User: The target is a hydroxymyristoyl-ACP dehydratase from Bacteroidota: MLETKTFPKPEDILPHDKPMSLVDKITKFEYGLFLEAKTSFDPSSFFFQGHFTDNPITPGIILIETMFQTCGLYLRLSAEHSKEFQVIQGRAVKVKEASFLKEVKPNEEMTITVNYKHRMMNFFSFDCYIMLNDKVVCKSELVLS

The starting minibinder is: QPLIFKTKEEAIEFFASNEEYFEDLVENMRDYKAQGQEFSKKMLEEYEEAQEIFYKKHGKRYEL

Predicted starting complex, target first:
Amino acid sequence: MLETKTFPKPEDILPHDKPMSLVDKITKFEYGLFLEAKTSFDPSSFFFQGHFTDNPITPGIILIETMFQTCGLYLRLSAEHSKEFQVIQGRAVKVKEASFLKEVKPNEEMTITVNYKHRMMNFFSFDCYIMLNDKVVCKSELVLS
Amino acid sequence: QPLIFKTKEEAIEFFASNEEYFEDLVENMRDYKAQGQEFSKKMLEEYEEAQEIFYKKHGKRYEL
Repeated sequence: MLETKTFPKPEDILPHDKPMSLVDKITKFEYGLFLEAKTSFDPSSFFFQGHFTDNPITPGIILIETMFQTCGLYLRLSAEHSKEFQVIQGRAVKVKEASFLKEVKPNEEMTITVNYKHRMMNFFSFDCYIMLNDKVVCKSELVLS
Repeated sequence: QPLIFKTKEEAIEFFASNEEYFEDLVENMRDYKAQGQEFSKKMLEEYEEAQEIFYKKHGKRYEL
């Protein structure tokens, strides 16, 4: 019998509210390895206003924040497996080697993957990317504490 | 492949022995401080332990 996997809603486990709650749902999680999430941005999202005139495109910094929130989801789910994750705030520390490879328009569904790399003291490092269909649109290494 | 350690002591030894990882740790600690965060007693103790291991192997120290 195949079990249906269900995950908590991101807004129920992260401290973000609208309009800064950016991740719609978790789709995969493997403790010690990775988390996958999905999201899309409504045309009315505040960050499309003026970005750009008559040509709405998701700002790169919003894509970075989306990946940070996805790392936060990984840390929150990991706390159910190990107490070493239970006191982590998940604050952004740095963005390393960010690349923006393809534009993301309103209503385009993105898949966000965050791959756990390691923990050095209270610093958590992830290799992160966002896919639109079969193409990488954004990638970076992110450090959270 | 992620780096996973069975104990805190094992992790400290690994990161403190490797120049690239230890220097990355120093940078993270400095960035943390630059954000206005204070180091806990535990963070400082773990850092000093790592720095002593690094110093014994590589002959240098880094101030935060």

Where does it sit?

Model: It lies across target strands and loops, covering Lys94 and Lys96, the Lys117 to Arg119 stretch, and a nonpolar patch of Met120, Met121 and Phe123. All structures and binding verdicts here are predictions, untested by experiment. Residues numbered above 64 are the target's, and lower ones are the binder's unless marked.

User: What does Leu3Glu + Leu25Ile + Gln35Glu + Met43Gln do?

Model: Leu3 pairs backbones with Lys117 and touches His118, Leu25 covers the nonpolar patch, Gln35 hydrogen-bonds to the Ala92 backbone, and Met43 meets Met121. The mutant is a much poorer predicted binder than the start, with no reliable placement. Losing nonpolar contact may contribute.

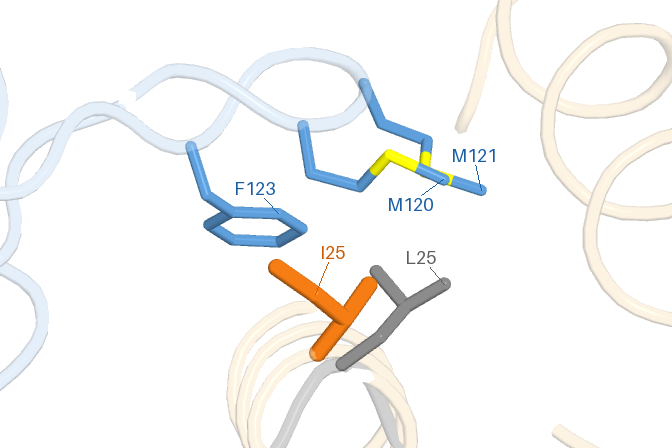
Leu25Ile beside Met120, Met121 and Phe123, with the old side chain gray, the new orange and target residues blue. Here and below, any dashes link polar atoms that lie close in one sampled model; the description keeps to bonds found in a majority of the models.

User: And Gln1Ser + Glu27Asp?

Model: Gln1 has no lasting contact, while Glu27 forms a salt bridge with Lys94. Predicted binding is about unchanged, so the start remains the current lead. The shorter Asp27 only grazes Lys94, suggesting this bridge is dispensable here.

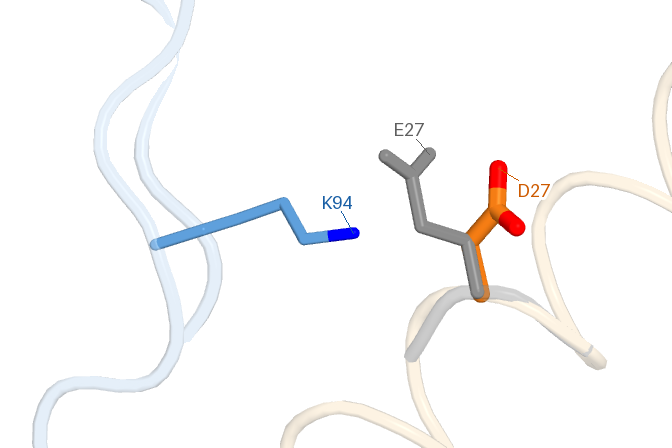
Glu27Asp near Lys94.

User: How about Pro2Gln + Leu3Trp + Phe15Asn + Met29Leu?

Model: Pro2 rests on target Leu33, Tyr116 and Lys117, with Leu3 alongside. Phe15 lies against His118, Arg119 and Met120, and Met29 against Met121 and Phe123. The set is computed to be unfavorable. Its placement is uncertain, leaving the cause unclear.

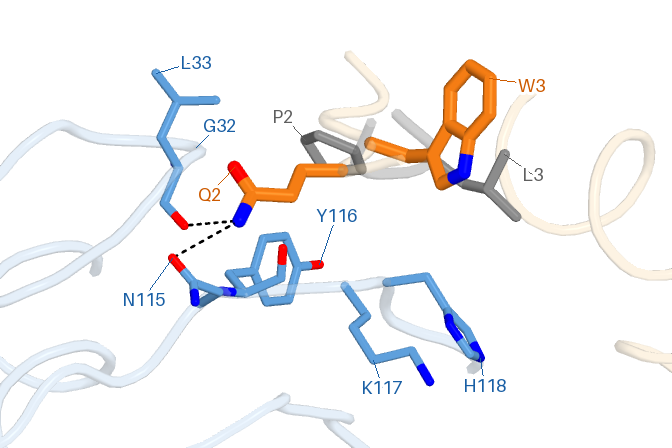
Pro2Gln + Leu3Trp near target Leu33, Tyr116, Lys117 and His118.

User: What about Leu3Asp + Ile4Arg + Glu27Gln?

Model: Leu3 sits against Lys117 and His118, Ile4 brushes target Gly32, and Glu27 pairs with Lys94. These changes are predicted to weaken binding greatly, and no dependable pose emerges. Charges may suit the backbone-paired segment poorly.

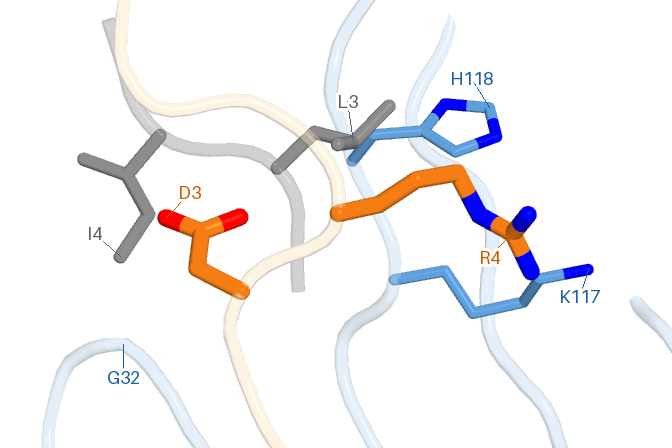
Leu3Asp + Ile4Arg near target Gly32, Lys117 and His118.

User: And Phe15His + Asp24Asn + Asn28Met + Gln35His?

Model: Phe15 covers His118 to Met120, Asp24 bridges to Lys96, Asn28 hydrogen-bonds to Lys94, and Gln35 reaches the Ala92 backbone. The combination is computed to be strongly unfavorable. The pose is unresolved, but removing polar partners of both lysines is a plausible cost.

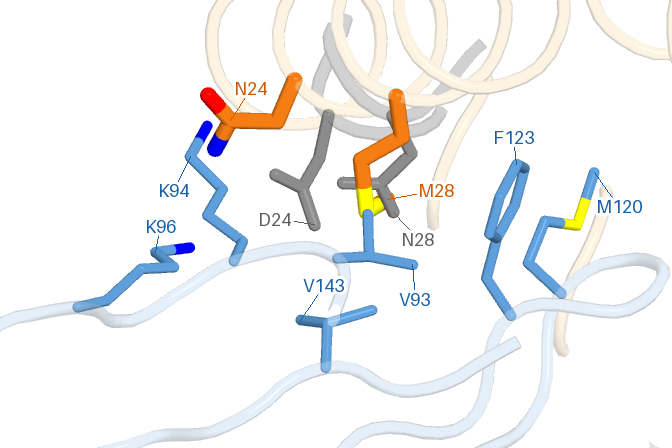
Asn28Met + Asp24Asn near Lys94, Lys96 and Phe123.

User: What happens with Tyr21Gln + Leu25Ser + Tyr47Phe?

Model: Tyr21 touches Met120, Leu25 spans the nonpolar patch, and Tyr47 touches Met121. This is a poorer predicted binder, without a trustworthy pose. Small, polar serine probably cannot replace leucine's packing.

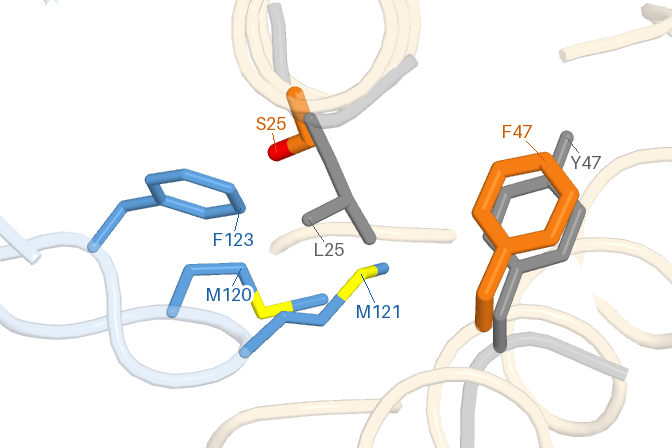
Leu25Ser + Tyr47Phe near Met120, Met121 and Phe123.

User: And Glu27Asp + Asp31Ile + Tyr47Phe?

Model: Both original acids form salt bridges with Lys94, and Tyr47 lies on Met121. The trio is predicted to strengthen binding greatly and becomes the current lead. Asp27 keeps a bridge, Ile31 packs against Val93 and Lys94, and Phe47 only skims Met121. Isoleucine may suit valine and lysine's hydrocarbon stem better than another acid does, though its effect is not isolated.

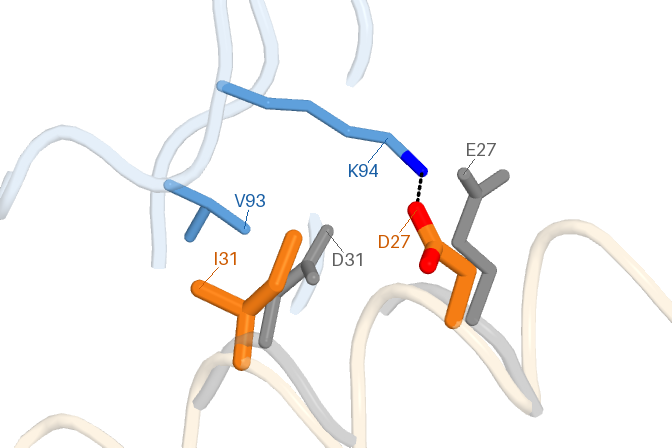
Asp31Ile + Glu27Asp beside Val93 and Lys94.

User: What does Phe15Trp + Leu25Phe + Asn28Gln do to that lead?

Model: Phe15 touches His118 and Met120, Leu25 the nonpolar patch, and Asn28 Lys94 and Phe123. The result is a much poorer predicted binder. Both new rings keep those contacts, and Trp15 adds a hydrogen bond to the Arg119 backbone, but Gln28 loses the Lys94 bond and reaches Val143. That loss, or crowding, may be responsible.

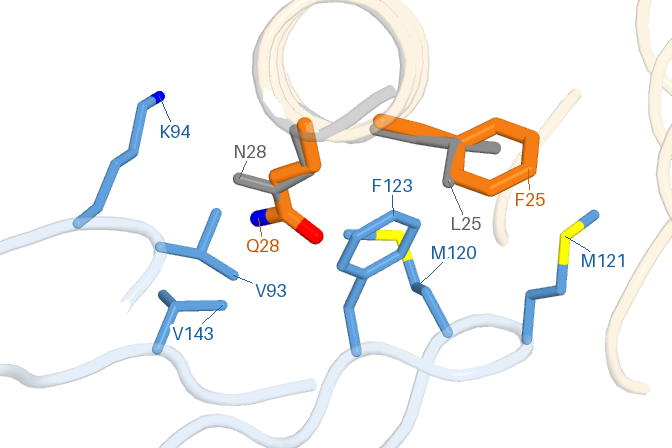
Asn28Gln + Leu25Phe near Lys94, Met120, Met121, Phe123 and Val143.

User: How about Ile12Leu + Phe15Val?

Model: Both original residues lean on Met120, and Phe15 also on His118. The pair is computed to be very unfavorable. Leu12 merely brushes Met121 and Val15 keeps only Met120, so helix 1 probably covers the target less well.

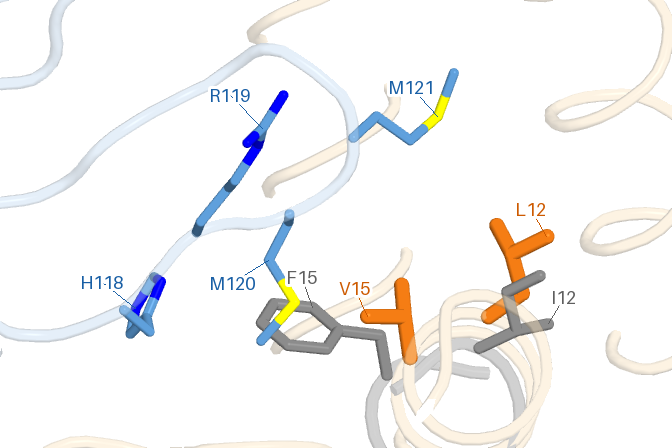
Phe15Val + Ile12Leu near His118, Met120 and Met121.

User: And Pro2Ala + Phe47Leu?

Model: Pro2 contacts target Leu33, Tyr116 and Lys117, while Phe47 hardly reaches Met121. The computed effect is neutral, and the current lead stays. Ala2 loses only target Leu33 and Leu47 remains marginal, so both positions seem tolerant.

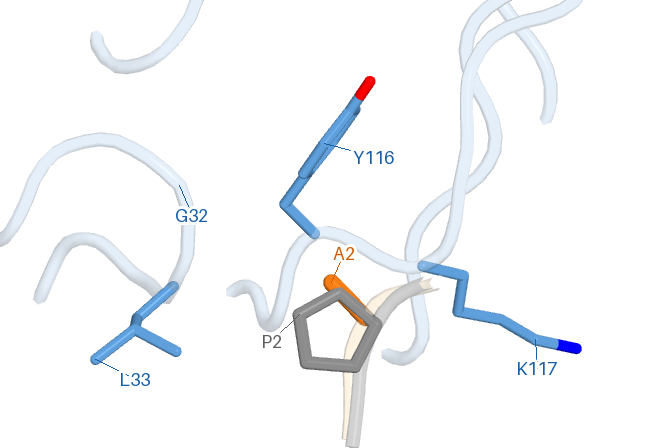
Pro2Ala near target Leu33, Tyr116 and Lys117.

User: What about Glu49Lys + His58Phe?

Model: Both sit in helix 3 without steady target contact. This mutant is a better predicted binder and becomes the current lead. Neither new residue engages the target. Elsewhere, Tyr21 gains His118, Met43 trades Phe123 for Met121, and Tyr32 loses Ser145, shifts that do not clearly explain the gain.

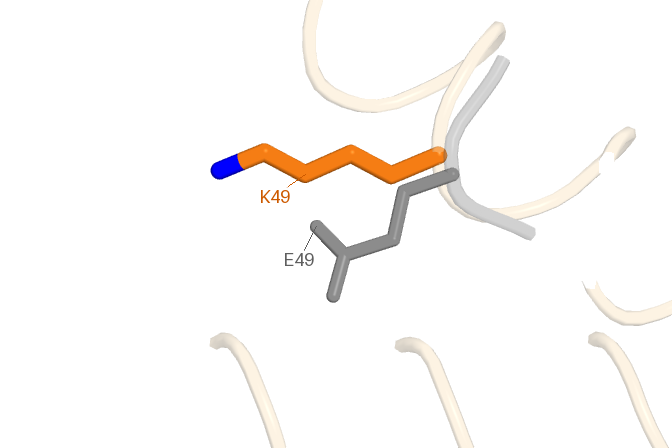
Glu49Lys, with no target residue close enough to draw.

User: And Asp24Glu + Ile31Leu + Gln37Gly + Glu46Gln?

Model: Asp24 bridges Lys94 and Lys96, Ile31 lies on Val93 and Lys94, Gln37 on Arg91, and Glu46 on Met121. The changes are predicted to weaken binding. Leu31 and Gln46 preserve their contacts, but Gly37 has none, and Glu24 loses Lys94 and approaches Glu141. Repulsion between those acids may contribute.

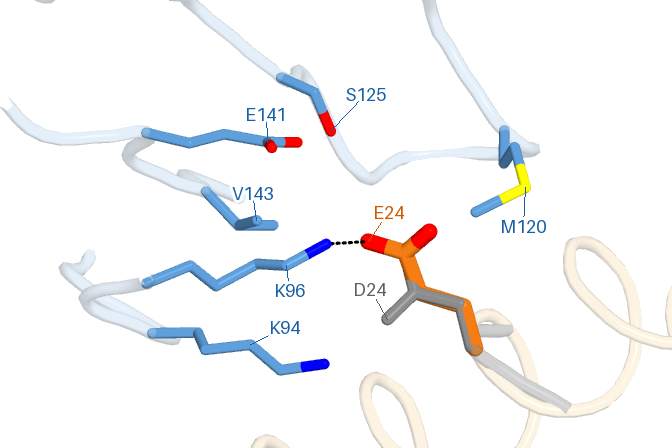
Asp24Glu near Lys94, Lys96 and Glu141.

User: What does Phe15Ile + Asp24Glu + Asp27Asn + Asn28Leu do?

Model: Phe15 covers His118 to Met120, the other three all engage Lys94, and Asp24 also holds Lys96. The set is computed to be highly unfavorable. Glu24 keeps both bridges this time, but Asn27 and Leu28 give up their bonds to Lys94, and Ile15 retains only Met120. Those losses probably add up.

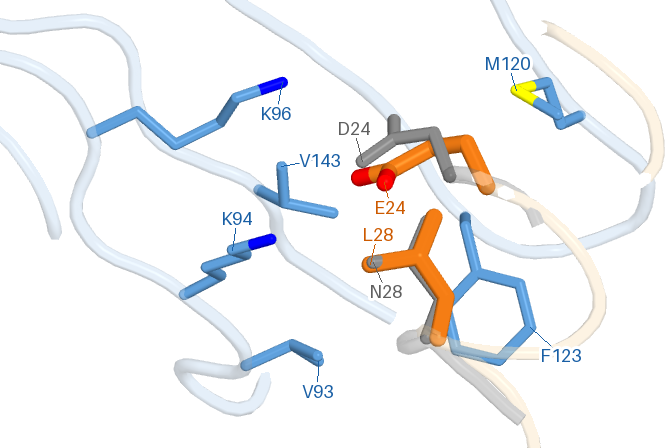
Asn28Leu + Asp24Glu near Lys94, Lys96, Phe123 and Val143.

User: How about Pro2His + Tyr21Leu + Asp24Tyr + Asn28Val?

Model: Pro2 rests by Tyr116 and Lys117, Tyr21 on His118 and Met120, Asp24 pairs with both lysines, and Asn28 bonds to Lys94. Predicted binding weakens sharply, and the placement becomes unreliable. Tyrosine lacks the charge and valine the amide that the lysines appear to favor.

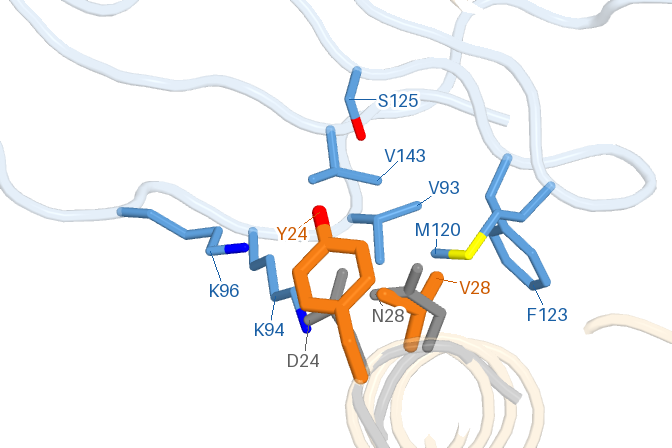
Asp24Tyr + Asn28Val overlaid on the lead's pose, near Lys94, Lys96 and Phe123.

User: And Ala16Gly + Lys42Glu + Gln51Asn + Tyr62Phe?

Model: None of the original residues has a lasting target contact. Together the changes are computed to be favorable, making this the current lead. The replacements also stay off the target, while Met43 regains Phe123. The benefit may be indirect, and contacts do not establish its source.

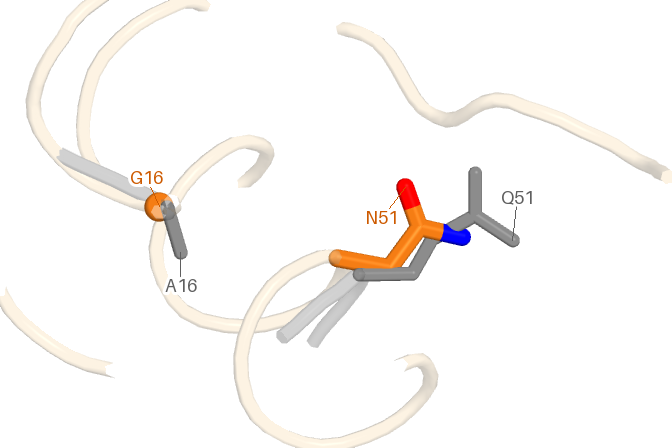
Ala16Gly + Gln51Asn, with no target residue close enough to draw.

User: What about Leu3Lys + Tyr21Phe + Asp24Glu + Met43Glu?

Model: Leu3 and Tyr21 touch His118, Asp24 bridges both lysines, and Met43 meets Met121 and Phe123. This is a far poorer predicted binder. Lys3 keeps the backbone pairing but loses His118, Phe21 barely reaches it, and Glu43 loses Phe123. Glu24 drops Lys94 and nears Glu141. Thinner packing and repulsion could both matter.

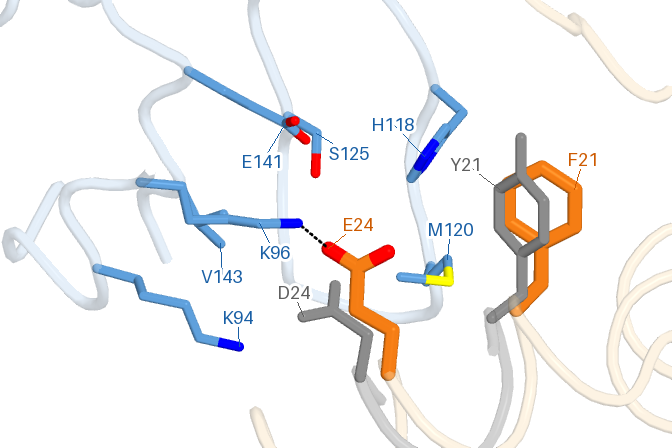
Asp24Glu + Tyr21Phe near Lys94, Lys96, His118 and Glu141.

User: And Phe15Tyr + Asp24Tyr?

Model: Phe15 lies on His118 and Met120, and Asp24 pairs with Lys94 and Lys96. The pair is predicted to weaken binding severely. Tyr15 loses His118. Tyr24 packs on Lys96, His118 and Met120 and hydrogen-bonds to Ser125 and Glu141, yet these additions apparently cannot offset the lost salt bridges and packing.

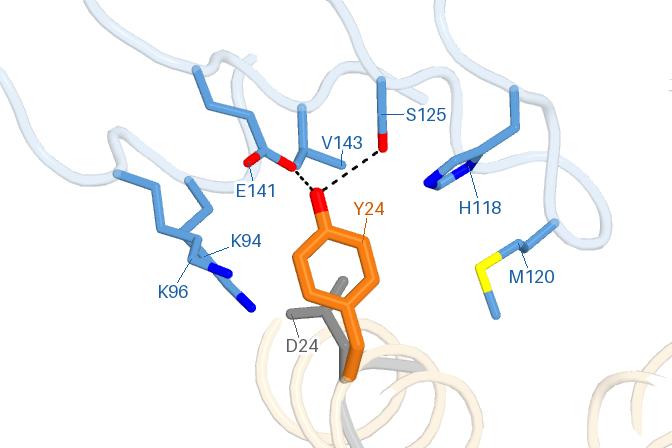
Asp24Tyr near Lys94, Lys96, Ser125 and Glu141.

User: Which design comes out best overall?

Model: The current lead, a far better predicted binder than the start, carries Ala16Gly + Glu27Asp + Asp31Ile + Lys42Glu + Tyr47Phe + Glu49Lys + Gln51Asn + His58Phe + Tyr62Phe.

Its sequence is: QPLIFKTKEEAIEFFGSNEEYFEDLVDNMRIYKAQGQEFSKEMLEEFEKANEIFYKKFGKRFEL

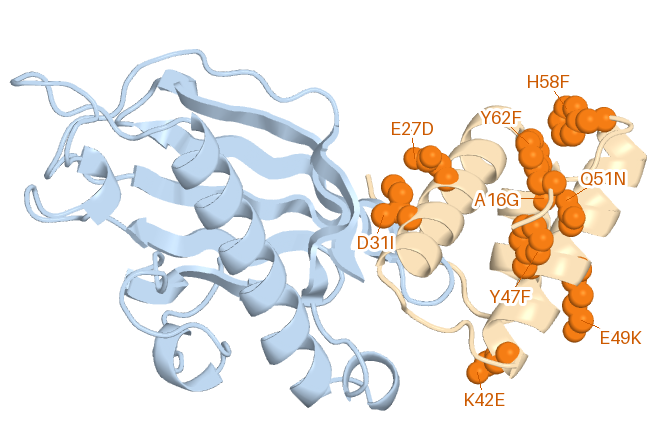
The whole final complex, target pale blue and binder pale orange, with side chains that differ from the start as orange spheres.

User: What does this target want from a binder?

Model: The predictions favor short polar partners for Lys94 and Lys96, supplied by Asp24, Asp27 and Asn28, with nonpolar Ile31 against Val93 and Lys94. They favor hydrophobic cover for the Met120, Met121 and Phe123 patch from Leu25, Met29, Tyr32 and Met43. Phe15 and Tyr21 pack against His118, while Leu3 pairs backbones with Lys117.

They disfavor mutants that replace Phe15 or Asn28, lengthen or neutralize Asp24, or put charged or polar side chains at 3, 25 or 43. Because changes always come in groups, these preferences for individual positions remain inferences.